User: A tryptophan sits in a largely helical site on my target, a DUF4406 domain-containing protein from Actinomyces. How does this 69-residue minibinder meet it?

Target sequence: MRLYIAGPITGTDDFQAAFSNAAKDLREAGYDVRNPAAISPDAAMEKRRPRDTSWQMWMRVTTAMLATCDGVALLPGWRASRGAMVEADWAEAIGLPVMEIDDWLEERRYA

Starting binder: SDEFTRDELRRAKAIIQRFIPELEEELAERERRAGGEDPEENERKMRSIRRNLTLGREALPALDAMLEA

The two are predicted to dock like this:
Amino acid sequence: MRLYIAGPITGTDDFQAAFSNAAKDLREAGYDVRNPAAISPDAAMEKRRPRDTSWQMWMRVTTAMLATCDGVALLPGWRASRGAMVEADWAEAIGLPVMEIDDWLEERRYA
Amino acid sequence: SDEFTRDELRRAKAIIQRFIPELEEELAERERRAGGEDPEENERKMRSIRRNLTLGREALPALDAMLEA
Repeated sequence: MRLYIAGPITGTDDFQAAFSNAAKDLREAGYDVRNPAAISPDAAMEKRRPRDTSWQMWMRVTTAMLATCDGVALLPGWRASRGAMVEADWAEAIGLPVMEIDDWLEERRYA
Repeated sequence: SDEFTRDELRRAKAIIQRFIPELEEELAERERRAGGEDPEENERKMRSIRRNLTLGREALPALDAMLEA
């Protein structure tokens, strides 16, 4: 079972650590994980520095990445993140389960 | 590794292709009842559906490019 991690990035001082810690916790619980914060702009984009229009390509890649997953794990603070709310809404529209990360971890504890 | 399998990409494409017409139908139904019960909630849901249709329609060529790479 593969989970996409959704949470605040803009305005969050240490979002990469928050996403990486969440990925670690979910993997230790037995989930597969797609971490969008781990996508390197150079590895996912052109070899040169990203252009201003690279945001559109990033959104297309992350939308497609989410669709390859089986569910979405929401990080704390997701309600203040418009991006995470868009991703949660999209995931629900395509029939994927959306839960906060602690709920995913609790399911593995009692499964 | 960090790459998608072809089966994962085909499954993602199939999921999106299945749900686009379902979203289109829900949007059309909500447009027919605009101004009815709870019009602000209905407008919010219609905006959400329109955004999701845009995301789904734009993700399909990205998935096709990944399958052909």

Model: Two binder helices cover that residue, target Trp90, and its nonpolar neighbours, while polar side chains reach target Asp89, Arg2 and Arg34. All structures and changes in binding here are computed predictions, not measurements. Each variant is compared with the template, the best design so far.

User: What does Ala59His do in the binder?

Model: It is far inferior by the score. Ala59, in the second helix, rests against target Thr63, and with histidine no reliable binding arrangement is predicted. The ring probably needs more room than exists there.

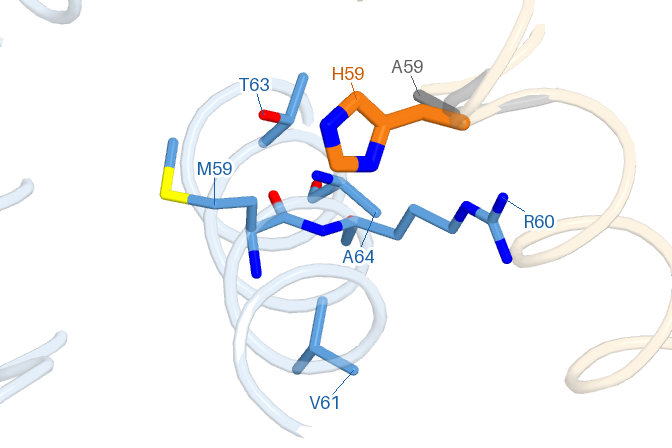
Ala59His overlaid on the template's pose near target Thr63 and Ala64, with the old side chain gray, the new one orange and target residues blue. These views use one predicted model apiece and draw its polar contacts as dashes; the description keeps to bonds found in a majority of the models.

User: And Leu23Tyr, in the first helix?

Model: The score is essentially level, so leucine stays. Both side chains touch target Ala93, and tyrosine adds a hydrogen bond to its backbone. That bond may only repay the cost of taking the hydroxyl out of water.

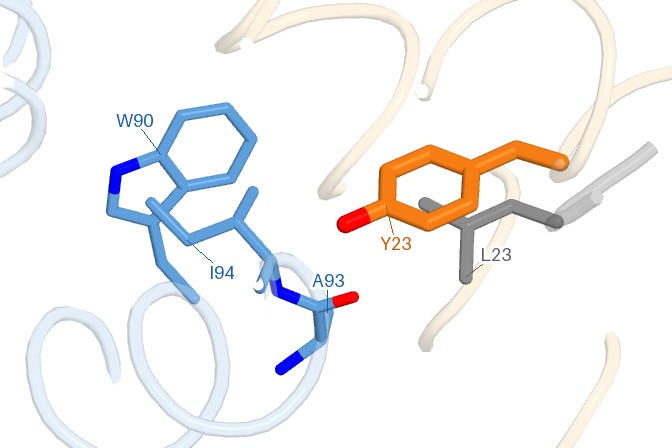
Leu23Tyr beside target Trp90, Ala93 and Ile94.

User: What about Ile16Val?

Model: By the score, this variant is greatly inferior. Ile16 reaches from the first helix to target Ala67 and Trp90, whereas the valine variant cannot be placed with confidence. Removing a single carbon may leave a gap in this hydrophobic patch.

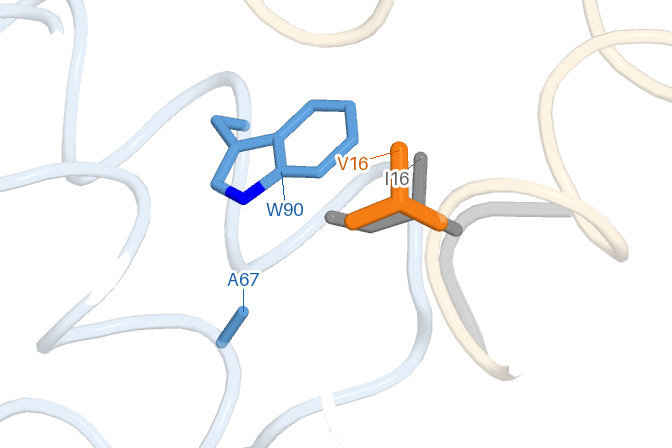
Ile16Val with target Ala67 and Trp90.

User: How does Gly56Glu fare?

Model: It comes out far inferior by the score. Gly56, in the second helix, only grazes target Trp90, and glutamate leaves the complex uncertain. Having no side chain may be what lets the helix lie so close.

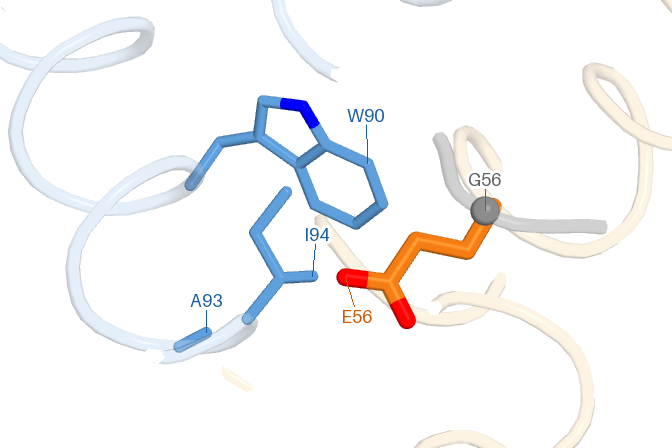
Gly56Glu overlaid on the template's pose, with target Trp90, Ala93 and Ile94.

User: What happens with Asn52Arg?

Model: The result is much inferior by the score. Asn52 hydrogen-bonds to target Asp89 while lying against Trp90 and Ala93. Arginine could in principle pair with the aspartate, yet no dependable complex emerges, perhaps because it is too long for this niche.

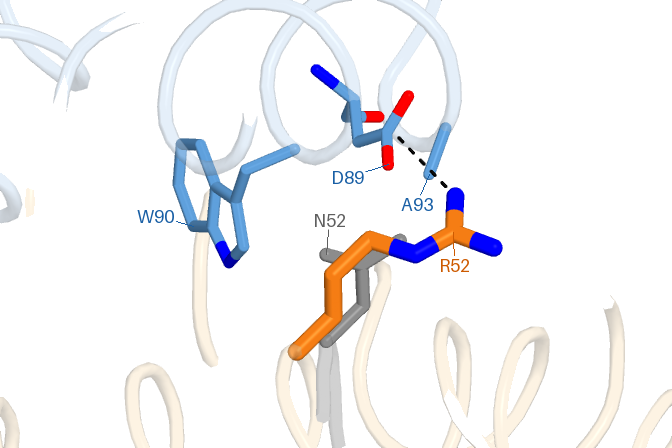
Asn52Arg among target Asp89, Trp90 and Ala93.

User: And next door, Arg51His?

Model: That is far inferior by the score. Arg51 leans on target Val86 and forms a salt bridge with Asp89; with histidine, the binder's placement is doubtful. Shorter and mostly neutral, histidine presumably cannot supply that pairing.

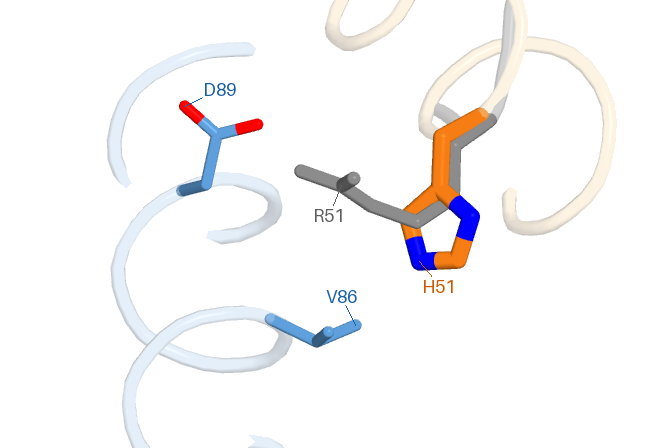
Arg51His overlaid on the template's pose, with target Val86 and Asp89.

User: What does Ala62Val do?

Model: It is far superior by the score and becomes the template. Ala62, in the second helix, hardly reaches target Arg60, but valine settles against both Arg60 and Ala64, plausibly filling spare space with its branches. Elsewhere, binder Asp2 gains a backbone hydrogen bond to target Arg34.

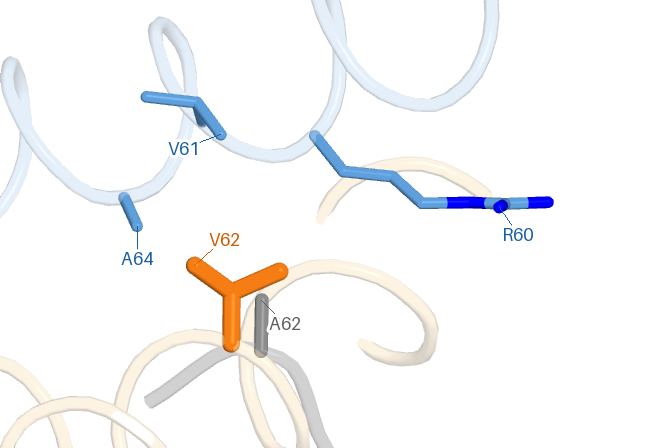
Ala62Val beside target Arg60, Val61 and Ala64.

User: How about Phe19Tyr?

Model: The score is about unchanged, and the template stands. Either ring meets target Ile94 from the first helix, with no new contact from the hydroxyl. Binder Asp2 loses its backbone bond to target Arg34.

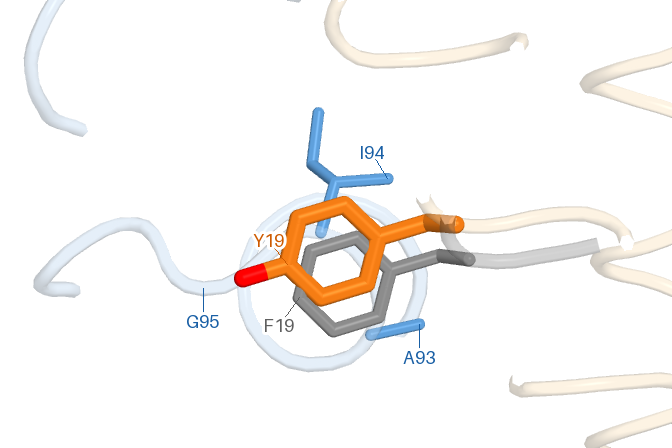
Phe19Tyr near target Ala93, Ile94 and Gly95.

User: And Phe19Lys?

Model: Lysine is superior by the score and joins Val62 in the template. It keeps the contact with target Ile94, although binder Ile15 loses its own. These contacts do not explain the gain; possibly a flexible, charged side chain suits this spot better than a ring.

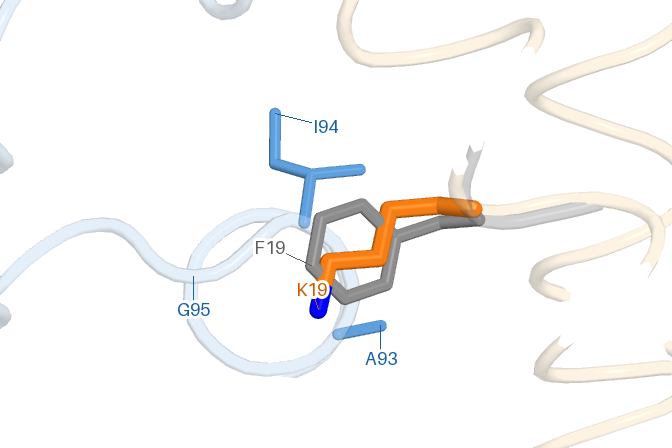
Phe19Lys near target Ala93, Ile94 and Gly95.

User: What comes of Gly56Lys?

Model: A variant far inferior by the score. Glycine's faint contact with target Trp90 gives way to an unreliable prediction of the complex. Since both charges fare badly here, bulk is the likelier problem.

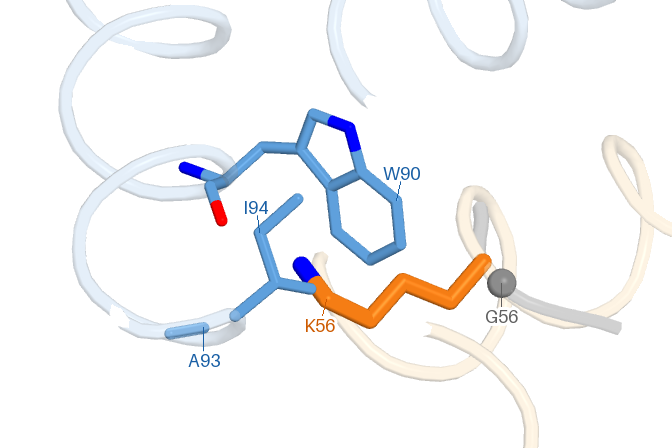
Gly56Lys overlaid on the template's pose, with target Trp90, Ala93 and Ile94.

User: What about Leu55Arg, in the second helix?

Model: By the score it is greatly inferior. Arginine touches target Trp90, as leucine does, and adds a salt bridge to Asp89. However, binder Arg51 loses both target Val86 and Asp89, which suggests that the newcomer disturbs its neighbour.

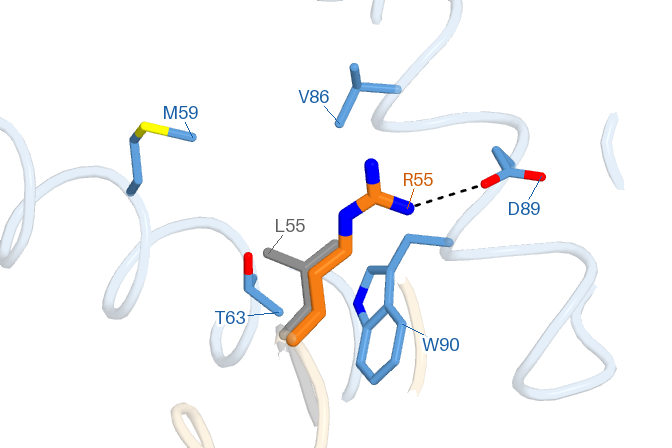
Leu55Arg with target Val86, Asp89 and Trp90.

User: How does Phe4Tyr fare?

Model: This replacement is superior by the score and is carried forward. In the binder's opening loop, Phe4 lies against target Arg34, Met65 and Thr68. Tyrosine gives up Met65 but adds a hydrogen bond to Arg34, whose salt bridge shifts from binder Glu8 to Asp2. The gain may come from this rearranged polar network.

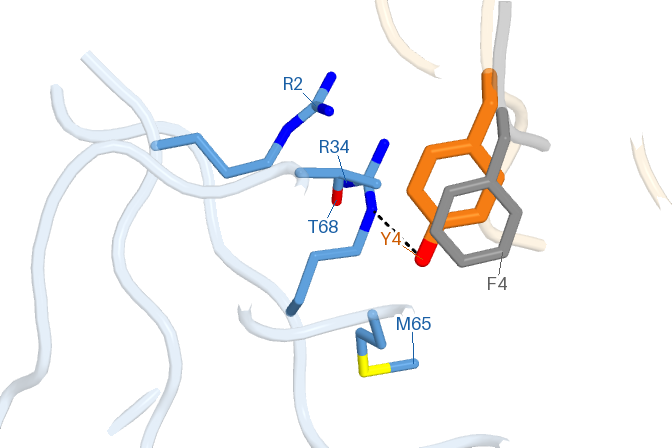
Phe4Tyr among target Arg2, Arg34, Met65 and Thr68.

User: And Glu58Gly?

Model: It roughly ties by the score, so glutamate stays. Glu58, in the second helix, lies along target Arg60 and forms a salt bridge with it, while glycine scarcely makes contact. That pairing apparently adds little, as is common for salt bridges exposed to water.

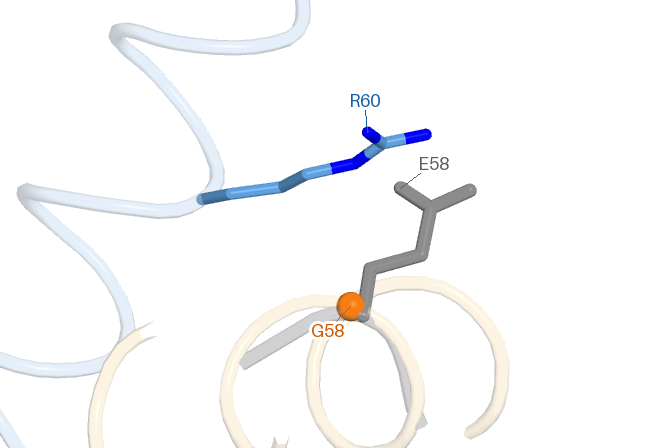
Glu58Gly beside target Arg60.

User: What does Leu55Arg do on the present template?

Model: Again it is far inferior by the score. Arginine retains target Trp90 and reaches Val86, which binder Arg51 loses. Binder Asp2 also stops packing against target Arg34, and Tyr4 loses its hydrogen bond there. Both attempts suggest that leucine covers the tryptophan without displacing Arg51.

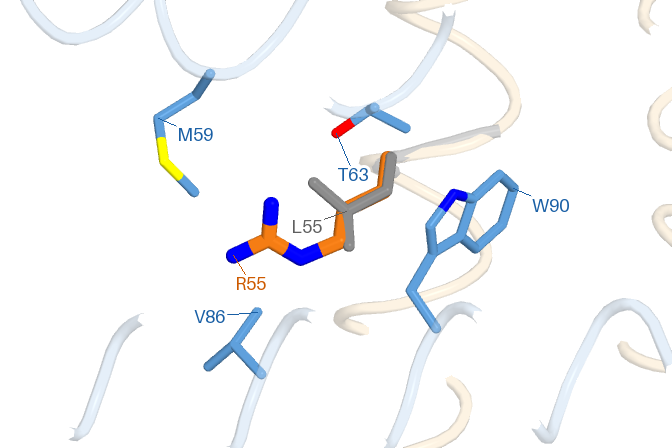
Leu55Arg with target Met59, Thr63, Val86 and Trp90.

User: What happens with Ala12Val?

Model: The score marks it as much inferior. Ala12, in the first helix, nestles against target Ala67 and Thr68, and valine yields no trustworthy complex. There seems to be room for only a methyl group.

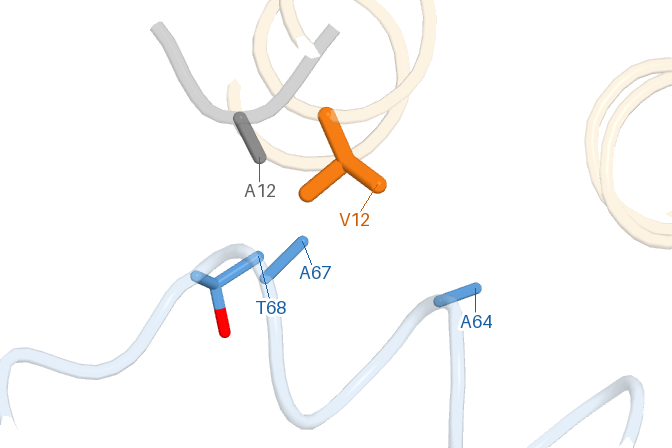
Ala12Val near target Ala64, Ala67 and Thr68.

User: And Lys19Phe?

Model: This reversal is inferior by the score, so lysine remains. Either residue touches target Ile94, and with phenylalanine, binder Ile15 and Leu23 regain target Ile94 and Ala93 respectively. The added contacts do not account for the decline, but the result agrees with the earlier preference for lysine.

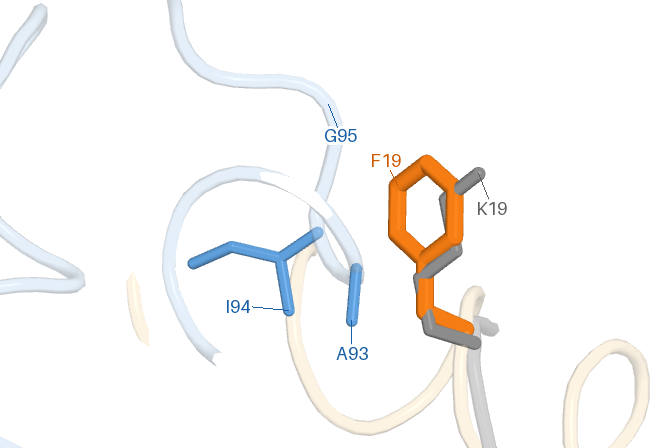
Lys19Phe near target Ala93, Ile94 and Gly95.

User: Which design is best overall?

Model: The one carrying Phe4Tyr, Phe19Lys and Ala62Val, which is far superior to the start by the score and has a confidently predicted interface.

Final binder: SDEYTRDELRRAKAIIQRKIPELEEELAERERRAGGEDPEENERKMRSIRRNLTLGREALPVLDAMLEA

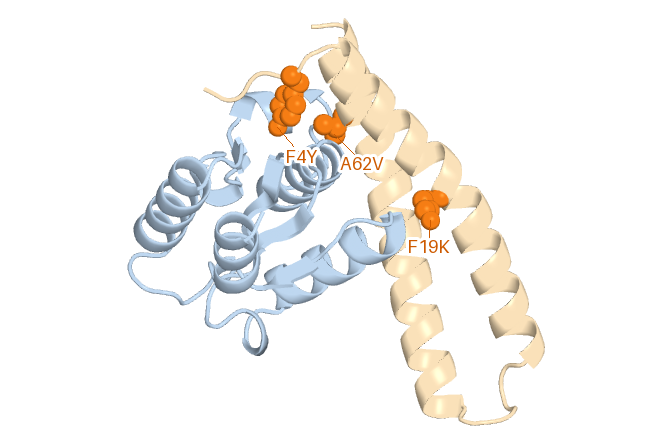
The final complex, with the target pale blue, the binder pale orange and the side chains changed by Phe4Tyr, Phe19Lys and Ala62Val as orange spheres.

User: What does this target want from a binder?

Model: The predictions favor a close fit around target Trp90, with hydrophobic Ile16 and Leu55 on the binder, and Arg51 and Asn52 supplying a salt bridge and a hydrogen bond to target Asp89. They favor keeping binder Ala12, Gly56 and Ala59 small, while position 62 benefits from valine's extra nonpolar bulk. Binder Tyr4, hydrogen-bonded to target Arg34, is preferred to phenylalanine, and Lys19 to either aromatic residue tried beside target Ile94.

For predicted binding, avoid enlarging those three small residues, shortening Ile16, disturbing the binder's partners for target Asp89, or putting arginine at position 55. Extra polar contacts alone are a poor guide: adding one at binder position 23 or removing one at 58 makes little difference.